# Antibody Fv substitutions against a bacterial DUF7662 domain-containing protein

Target, a bacterial DUF7662 domain-containing protein: MTSGGRLQERRSLKYIRLAAYLAKQPSDVTRLSMSFPEFEAILGETLPENARFPSWWRNDPRKMHSRAWLTAGWETEGMVGEGERVDFVRRSDGDI

Starting Fv, numbered sequentially along each chain: VH: EVQLQQSGAELVRPGALVKLSCKASGFTLTNYLIHWVKQRPEQGLELIGWIKMGSRVAIYDPKFQDKASITADTSSNTAYLQLSSLTSEDTAVYYCARMEEQALLYWGQGTTLTVSS VL: DIKMTQSPSSMSASLGESVTITCKASRDVGNYVSWYQQKPWKSPKTLIYYASKLADGVPSRFSGSGSGQDYSLTISSLESDDTATYYCLQSFDPLLTFGSGTKLELK

The predicted pose of the binder on its target:
């Protein structure tokens, strides 16, 4: 692990946990549904305030949190309905 | 039932500072969002910003970032909107609204601010 | 910023008619559109949320529809009490944006 002492390194650690959790899912699990508390438990910290809005959950590889699930082979289907929940679906061919 | 009670009308001079309040009742606990919305006379609605009551983290529309300060006192379920360096462009009705179901379902009655020399 | 283009800006209609107000978002907003009624000297009142869900206490003659970028509010069987300004709002993004409003007058 390279050392930098920067804020980006601390943010990267939480999204490494997310990517690891998603990557460990059995291959026959193709869909996941998580509440915000469940998601926060995986991260080890609270979600940022913007996560309360559907736009934060887009599959945008320019955003660090989106890259975490995209590189783990998953996509969101976005924030679900009216609630604080998110659904994930495994990417169609598993390739990065 | 959820109610948002806003502070009374204000008449102030240019350059002054004012702090408006919005008290939530009906005992919705800590993790709700309060939005502040501006409406100038005979104009439409525009977002100023919002605050998450539990964390007291505020987000602003860039147009208001140097004008507005949004704060909260979670023990009294009260959100505040502070406006600085007031000009005639700040004459408006200011609403607070609570987000629920990803919409502004509950609205305060509005506070009229008049900036007059 | 997500722009909400609302039309028309004003309209007149007769009692008992049906009218439709539209909002077009500058990008897909995932049905996170709500509609508000505002009468003079009053705060806005929520009519519709999540594109098509009727808020509590709102008459069923109000209805919302749409998806993606295109949304509409329909008011059937117009009553004199429906004289008001109507706004759409997107809440897909943290920086909420309203449509410019539609002033509805009954003849």

All structures and binding effects reported here are computed estimates and would have to be confirmed by experiment.

## CDR-H2 and CDR-L3

The VH S55L mutant was predicted to show weaker binding than the starting Fv, which remained the working design. The CDR-H2 serine had hydrogen-bonded to target E49, whereas leucine only packed against it, and VH K52 lost its packing and salt bridge with the same glutamate. Replacing a hydroxyl with hydrocarbon probably left the carboxylate short of polar partners.

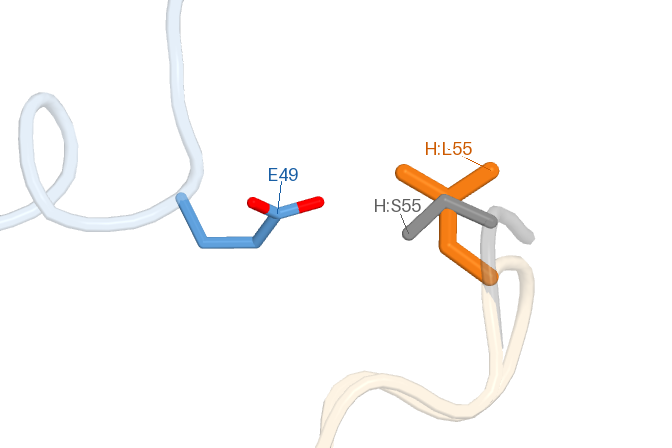
VH S55L beside target E49, with the old side chain in gray, the new one in orange and the target in blue. Throughout, dashed lines are the polar contacts of just the one model drawn; only those that persist from model to model count as bonds in the text.

VL F92L, in CDR-L3, was predicted to bind less avidly than the working design and was set aside. Leucine retained the phenylalanine's packing on target P54, S55 and R58 and its backbone hydrogen bonds to S55. VH Q102 even gained contact with target P54, and VL D28 a hydrogen bond and salt bridge with target R58. These contacts did not explain the decline, although the broader aromatic ring may have covered the surface better.

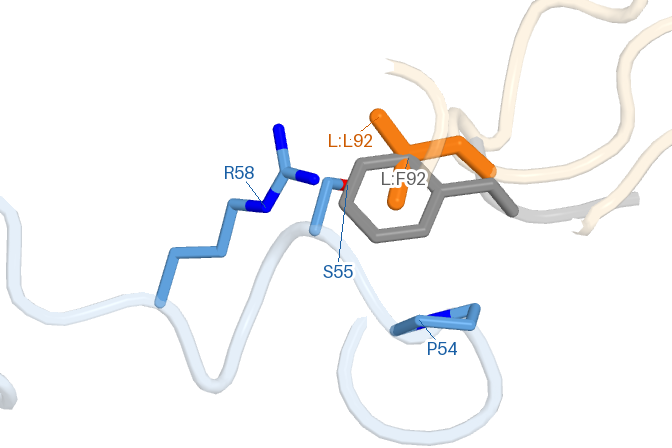
VL F92L with target P54, S55 and R58.

Swapping in VL P94G gave a far weaker predicted binder. The CDR-L3 proline had rested against target N50 and F53, and the mutant could not be placed reliably on the target. Glycine removes both the ring and its restraint on the backbone, so the loop may have lost shape as well as contact. Proline was kept.

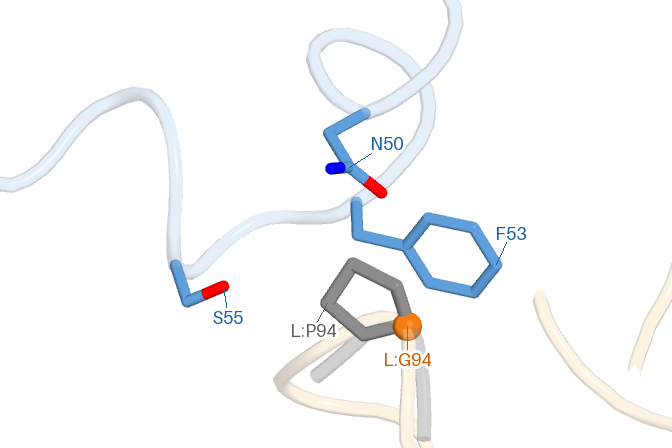
VL P94G with target N50, F53 and S55.

## The surface around target F53 and P54

When VH M53A and VH M99F were made together, predicted binding was comparable to that of the working design, and neither was adopted. VH position 53, in CDR-H2, had no persistent target contact in either form, while phenylalanine at VH 99, in CDR-H3, packed on target F53 as methionine had. VH L33 gained packing on target R52, and VH Q102 a hydrogen bond to its backbone. These gains may have balanced the loss of the VH K52 salt bridge and VH V57 packing at target E49.

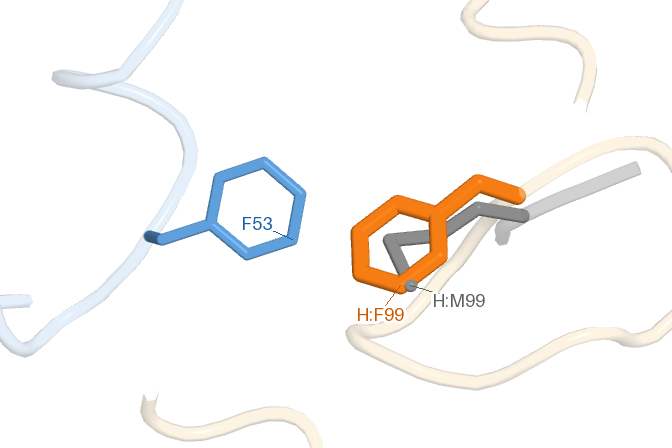
VH M99F beside target F53.

After VL S91Y, the Fv showed a modelled loss in affinity, and the substitution was dropped. This CDR-L3 serine had only grazed target F53 and P54, and no dependable binding geometry emerged with tyrosine. There may have been too little room for a large ring, though no specific clash could be identified.

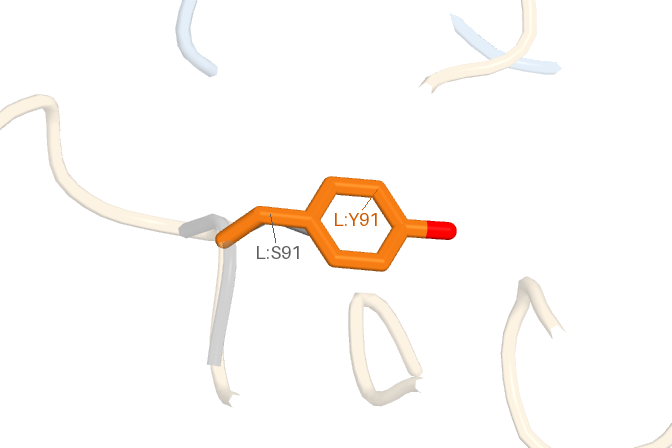
VL S91Y, with no target residue near enough to be drawn.

The double mutant VL Y32R/D93L was expected to show far weaker binding than the working design and was discarded. The CDR-L1 tyrosine had packed on target P54, and the CDR-L3 aspartate had hydrogen-bonded to target S55. The mutant's placement was uncertain. Putting a charge beside the proline and a hydrocarbon beside the hydroxyl plausibly mismatched both sites, but the two effects could not be separated.

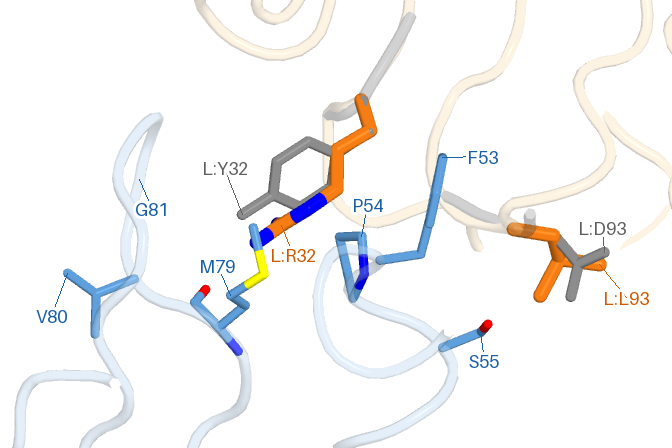
VL Y32R and D93L, superimposed on the earlier design's pose, with target residues including F53, P54 and S55.

VH W50F, in CDR-H2, was predicted to bind about as well as the working design, which kept its tryptophan. The larger ring had spanned target E49 and F53, whereas phenylalanine reached only F53. The VH K52 salt bridge to target E49 also disappeared, while VH L33 and VH Q102 gained packing on target R52 and P54, respectively. Either aromatic residue therefore seemed adequate beside target F53.

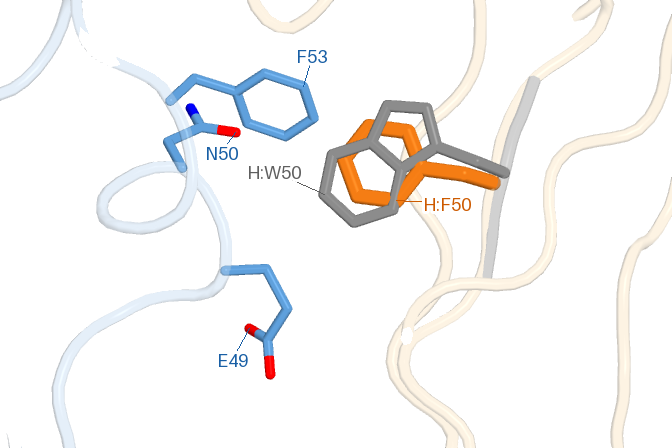
VH W50F with target E49, N50 and F53.

Introducing VH Q102W left the Fv a weaker binder in the prediction, and it was not retained. The CDR-H3 glutamine had made only marginal contact with target R52, F53 and P54. Tryptophan hydrogen-bonded to the backbone of target R52 and packed on M79, G81 and E82. The added contacts did not account for the result; this particular ring may have fitted awkwardly.

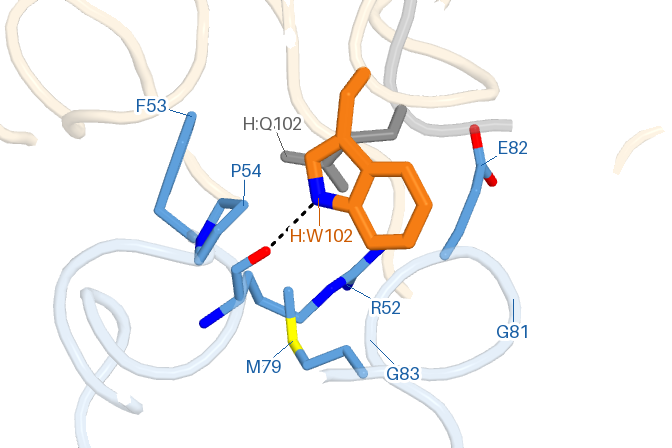
VH Q102W with target residues including R52, M79, G81 and E82.

With VH I59Y and VL D93V combined, binding was expected to be poorer, and the working design stood. The CDR-H2 isoleucine had lain at the edge of target N50, and no trustworthy arrangement of the mutant complex was obtained. Valine could not reproduce the aspartate's hydrogen bond to target S55, but the bulkier tyrosine might equally have been responsible.

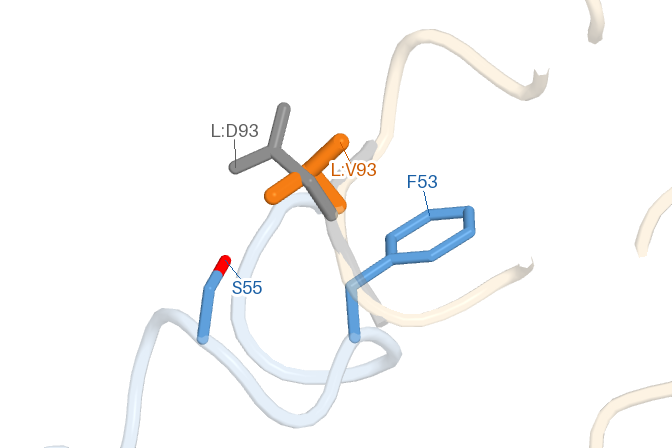
VL D93V with target F53 and S55.

## CDR-H2 beside target E49 and R52

After VH K52N and VH G54A, the Fv showed a computed gain in affinity, and this mutant became the working design. Lysine had formed a salt bridge with target E49 but also sat close to the positively charged target R52. Asparagine packed on E49 and hydrogen-bonded to it without carrying a charge. In CDR-H1, VH N31 gained a hydrogen bond to target R52, and VH L33 packed against that arginine.

Relief of charge repulsion was a plausible cause. VH position 54 made no lasting target contact with either residue, but alanine could have steadied the loop, so neither substitution could be credited alone.

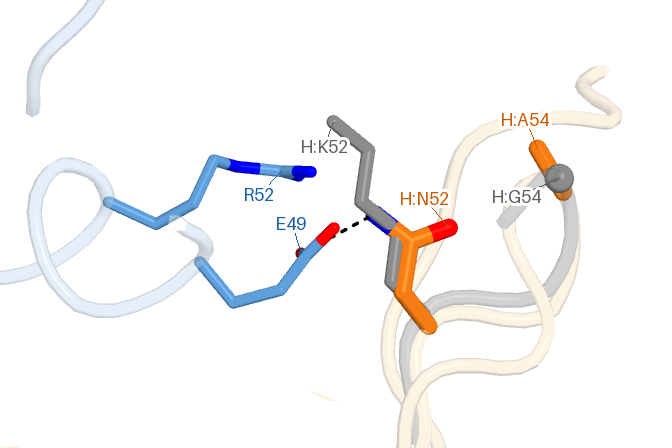
VH K52N and G54A with target E49 and R52.

## The light-chain loops and CDR-H1

The VL L96N mutant was predicted to show weaker binding than the new working design and was not carried forward. Both side chains at this CDR-L3 position only brushed target F53, so the contacts offered little explanation. A polar amide may have been less suitable than leucine near the aromatic ring.

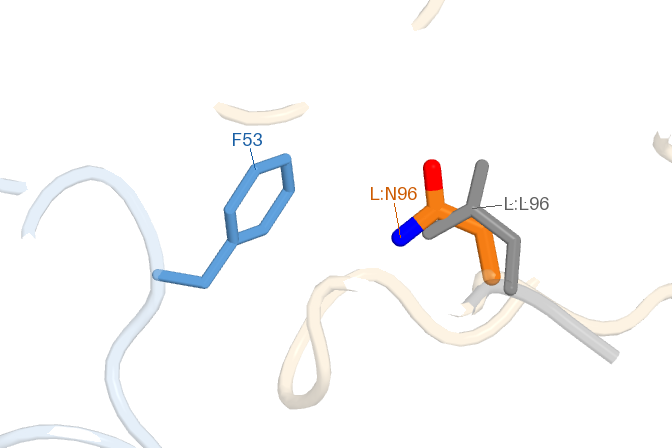
VL L96N beside target F53.

VL R27K was expected to bind about as avidly as the working design, and arginine was retained. The CDR-L1 arginine had packed against target R58 despite their like charges, whereas lysine made no consistent contact. Lost packing and reduced repulsion may have cancelled, or the position may simply have contributed little.

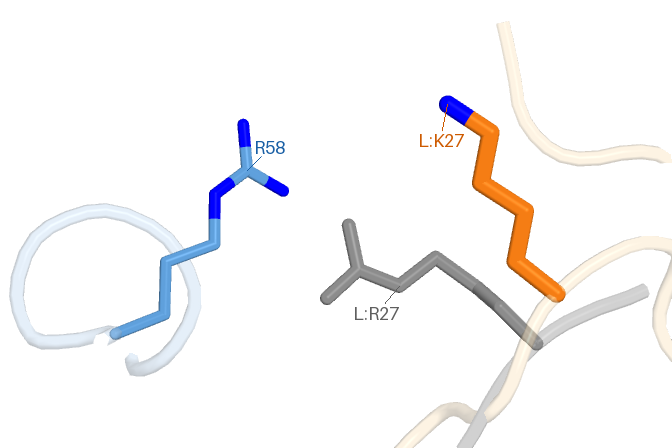
VL R27K beside target R58.

Swapping in VL Y32I and VL D93E produced a far weaker predicted binder, and both were rejected. Isoleucine still packed on target P54, and VL L96 gained packing on target F53, but glutamate merely lay against target S55 without the aspartate's hydrogen bond. Because the charge was conserved, side-chain length may have mattered at VL 93. Loss of the tyrosine's flat face, a type of surface that pairs well with proline, could also have explained the drop.

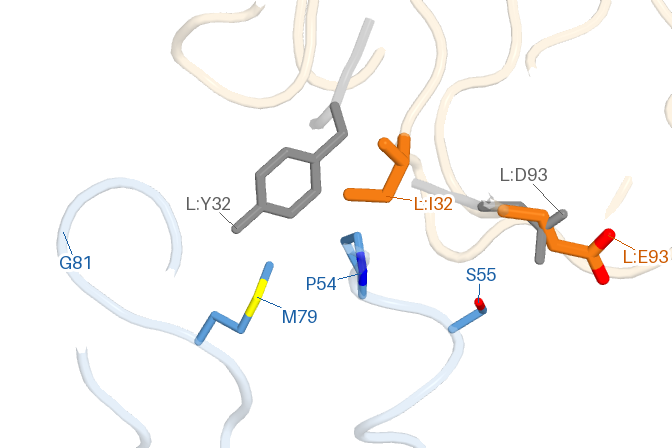
VL Y32I and D93E with target P54, S55, M79 and G81.

When VH N31Q was made, modelled binding was poorer, so asparagine stayed. Both CDR-H1 amides hydrogen-bonded to target R52, leaving the difference unexplained by contacts. The longer, more flexible glutamine may have been costlier to hold in position.

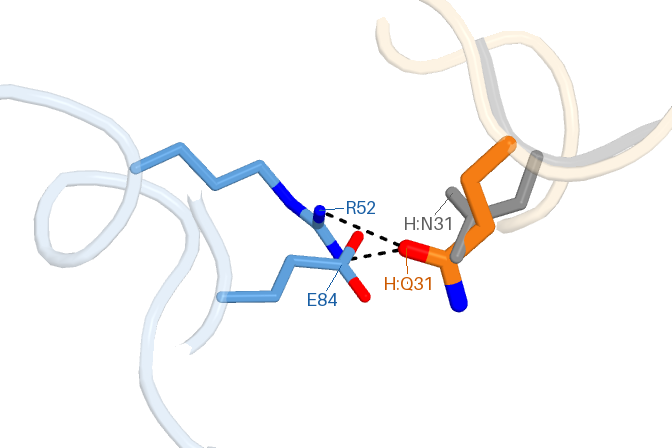
VH N31Q with target R52 and E84.

After VL P94I, the Fv showed a predicted loss in affinity, and proline was again kept. Isoleucine packed on target N50 and F53, as proline did. Together with the glycine mutant, this suggested that hydrophobic contact alone was insufficient and that proline also helped to shape CDR-L3.

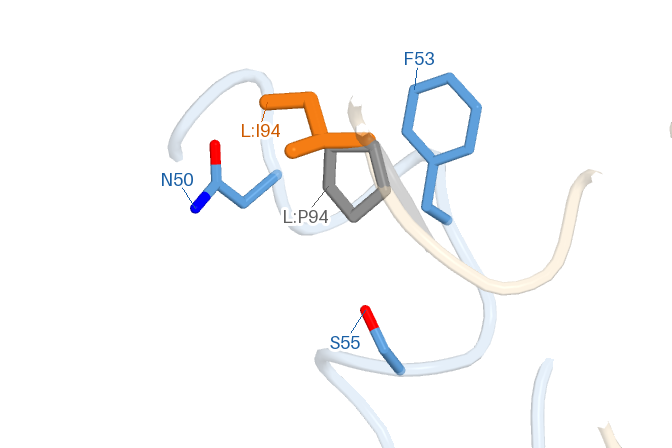
VL P94I with target N50, F53 and S55.

## CDR-H3 and the target E82 loop

The VH E101K mutant was expected to show stronger binding than the working design and replaced it. The glutamate had made only slight contact with target E82, which carries the same charge. Lysine packed against E82 and formed a salt bridge with it, and VL Y49 gained packing there too. Charge complementarity was the likely source of the improvement.

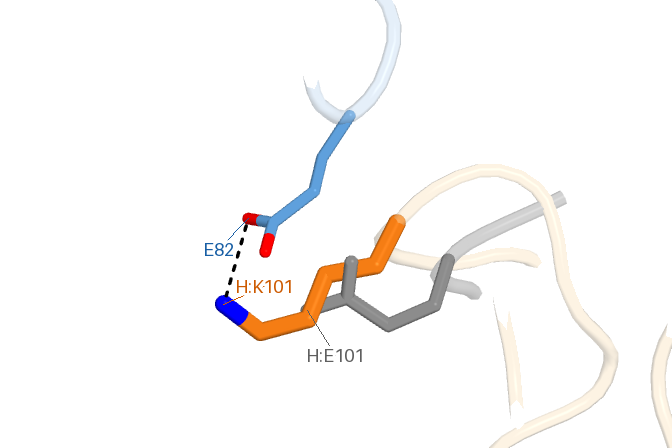
VH E101K beside target E82.

VH Q102F was predicted to bind more avidly than the working design and was adopted. Glutamine had by then packed on target P54. Phenylalanine kept that contact and extended it to target M79, E82 and G83, although VL Y49 lost its packing on E82. Unlike the earlier tryptophan, the smaller ring bridged P54 and M79, which suggested a better fit. The tryptophan had been tested before the three other retained substitutions, however, so the comparison was indirect.

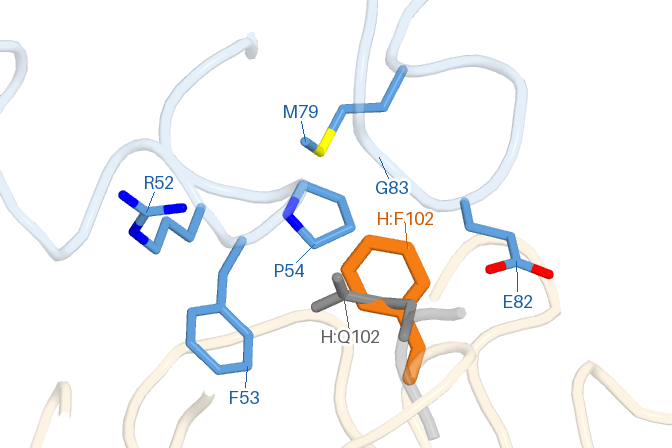
VH Q102F with target residues including P54, M79, E82 and G83.

## The complex and the target's preferences

The best design carried VH K52N, G54A, E101K and Q102F with an unchanged VL. It was predicted to bind far better than the starting Fv, and its interface was modelled with confidence.

Final Fv: VH: EVQLQQSGAELVRPGALVKLSCKASGFTLTNYLIHWVKQRPEQGLELIGWINMASRVAIYDPKFQDKASITADTSSNTAYLQLSSLTSEDTAVYYCARMEKFALLYWGQGTTLTVSS VL: DIKMTQSPSSMSASLGESVTITCKASRDVGNYVSWYQQKPWKSPKTLIYYASKLADGVPSRFSGSGSGQDYSLTISSLESDDTATYYCLQSFDPLLTFGSGTKLELK

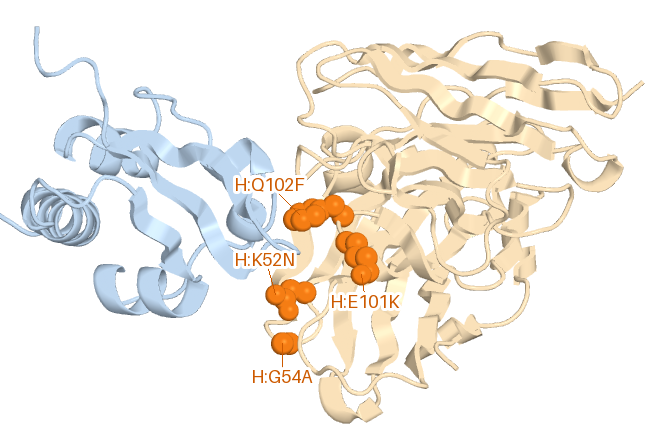
The whole final complex, with the target in pale blue, the Fv in pale orange and the side chains that differ from the start as orange spheres.

The predictions favored a nonpolar and aromatic centre. VH L33, W50 and M99 and VL P94 surrounded target F53, while VL Y32, VL F92 and VH F102 covered target P54, with VH F102 also reaching the strand residue M79. Phenylalanine appeared tolerated at VH 50 and, in a double mutant, at VH 99. VL 92 favored its aromatic ring over leucine, and VL 94 favored proline over both alternatives.

Around this centre, the predictions favored closely matched polar groups. Target E49 was best served by short, neutral hydrogen-bond donors at VH 52 and 55, which added no positive charge near target R52, and target E82 by a lysine at VH 101. Target S55 paired with the backbone of VL F92 and with VL D93, whose replacements all fared worse, though always alongside another substitution.

The changes to avoid, on these predictions, were leucine at VH 55, a longer amide at VH 31, tyrosine at VL 91, asparagine at VL 96, tryptophan at VH 102, and joint replacement of VL Y32 and D93. Additional contacts alone did not ensure better predicted binding, which appeared to depend on side-chain shape and on the neighbouring charges.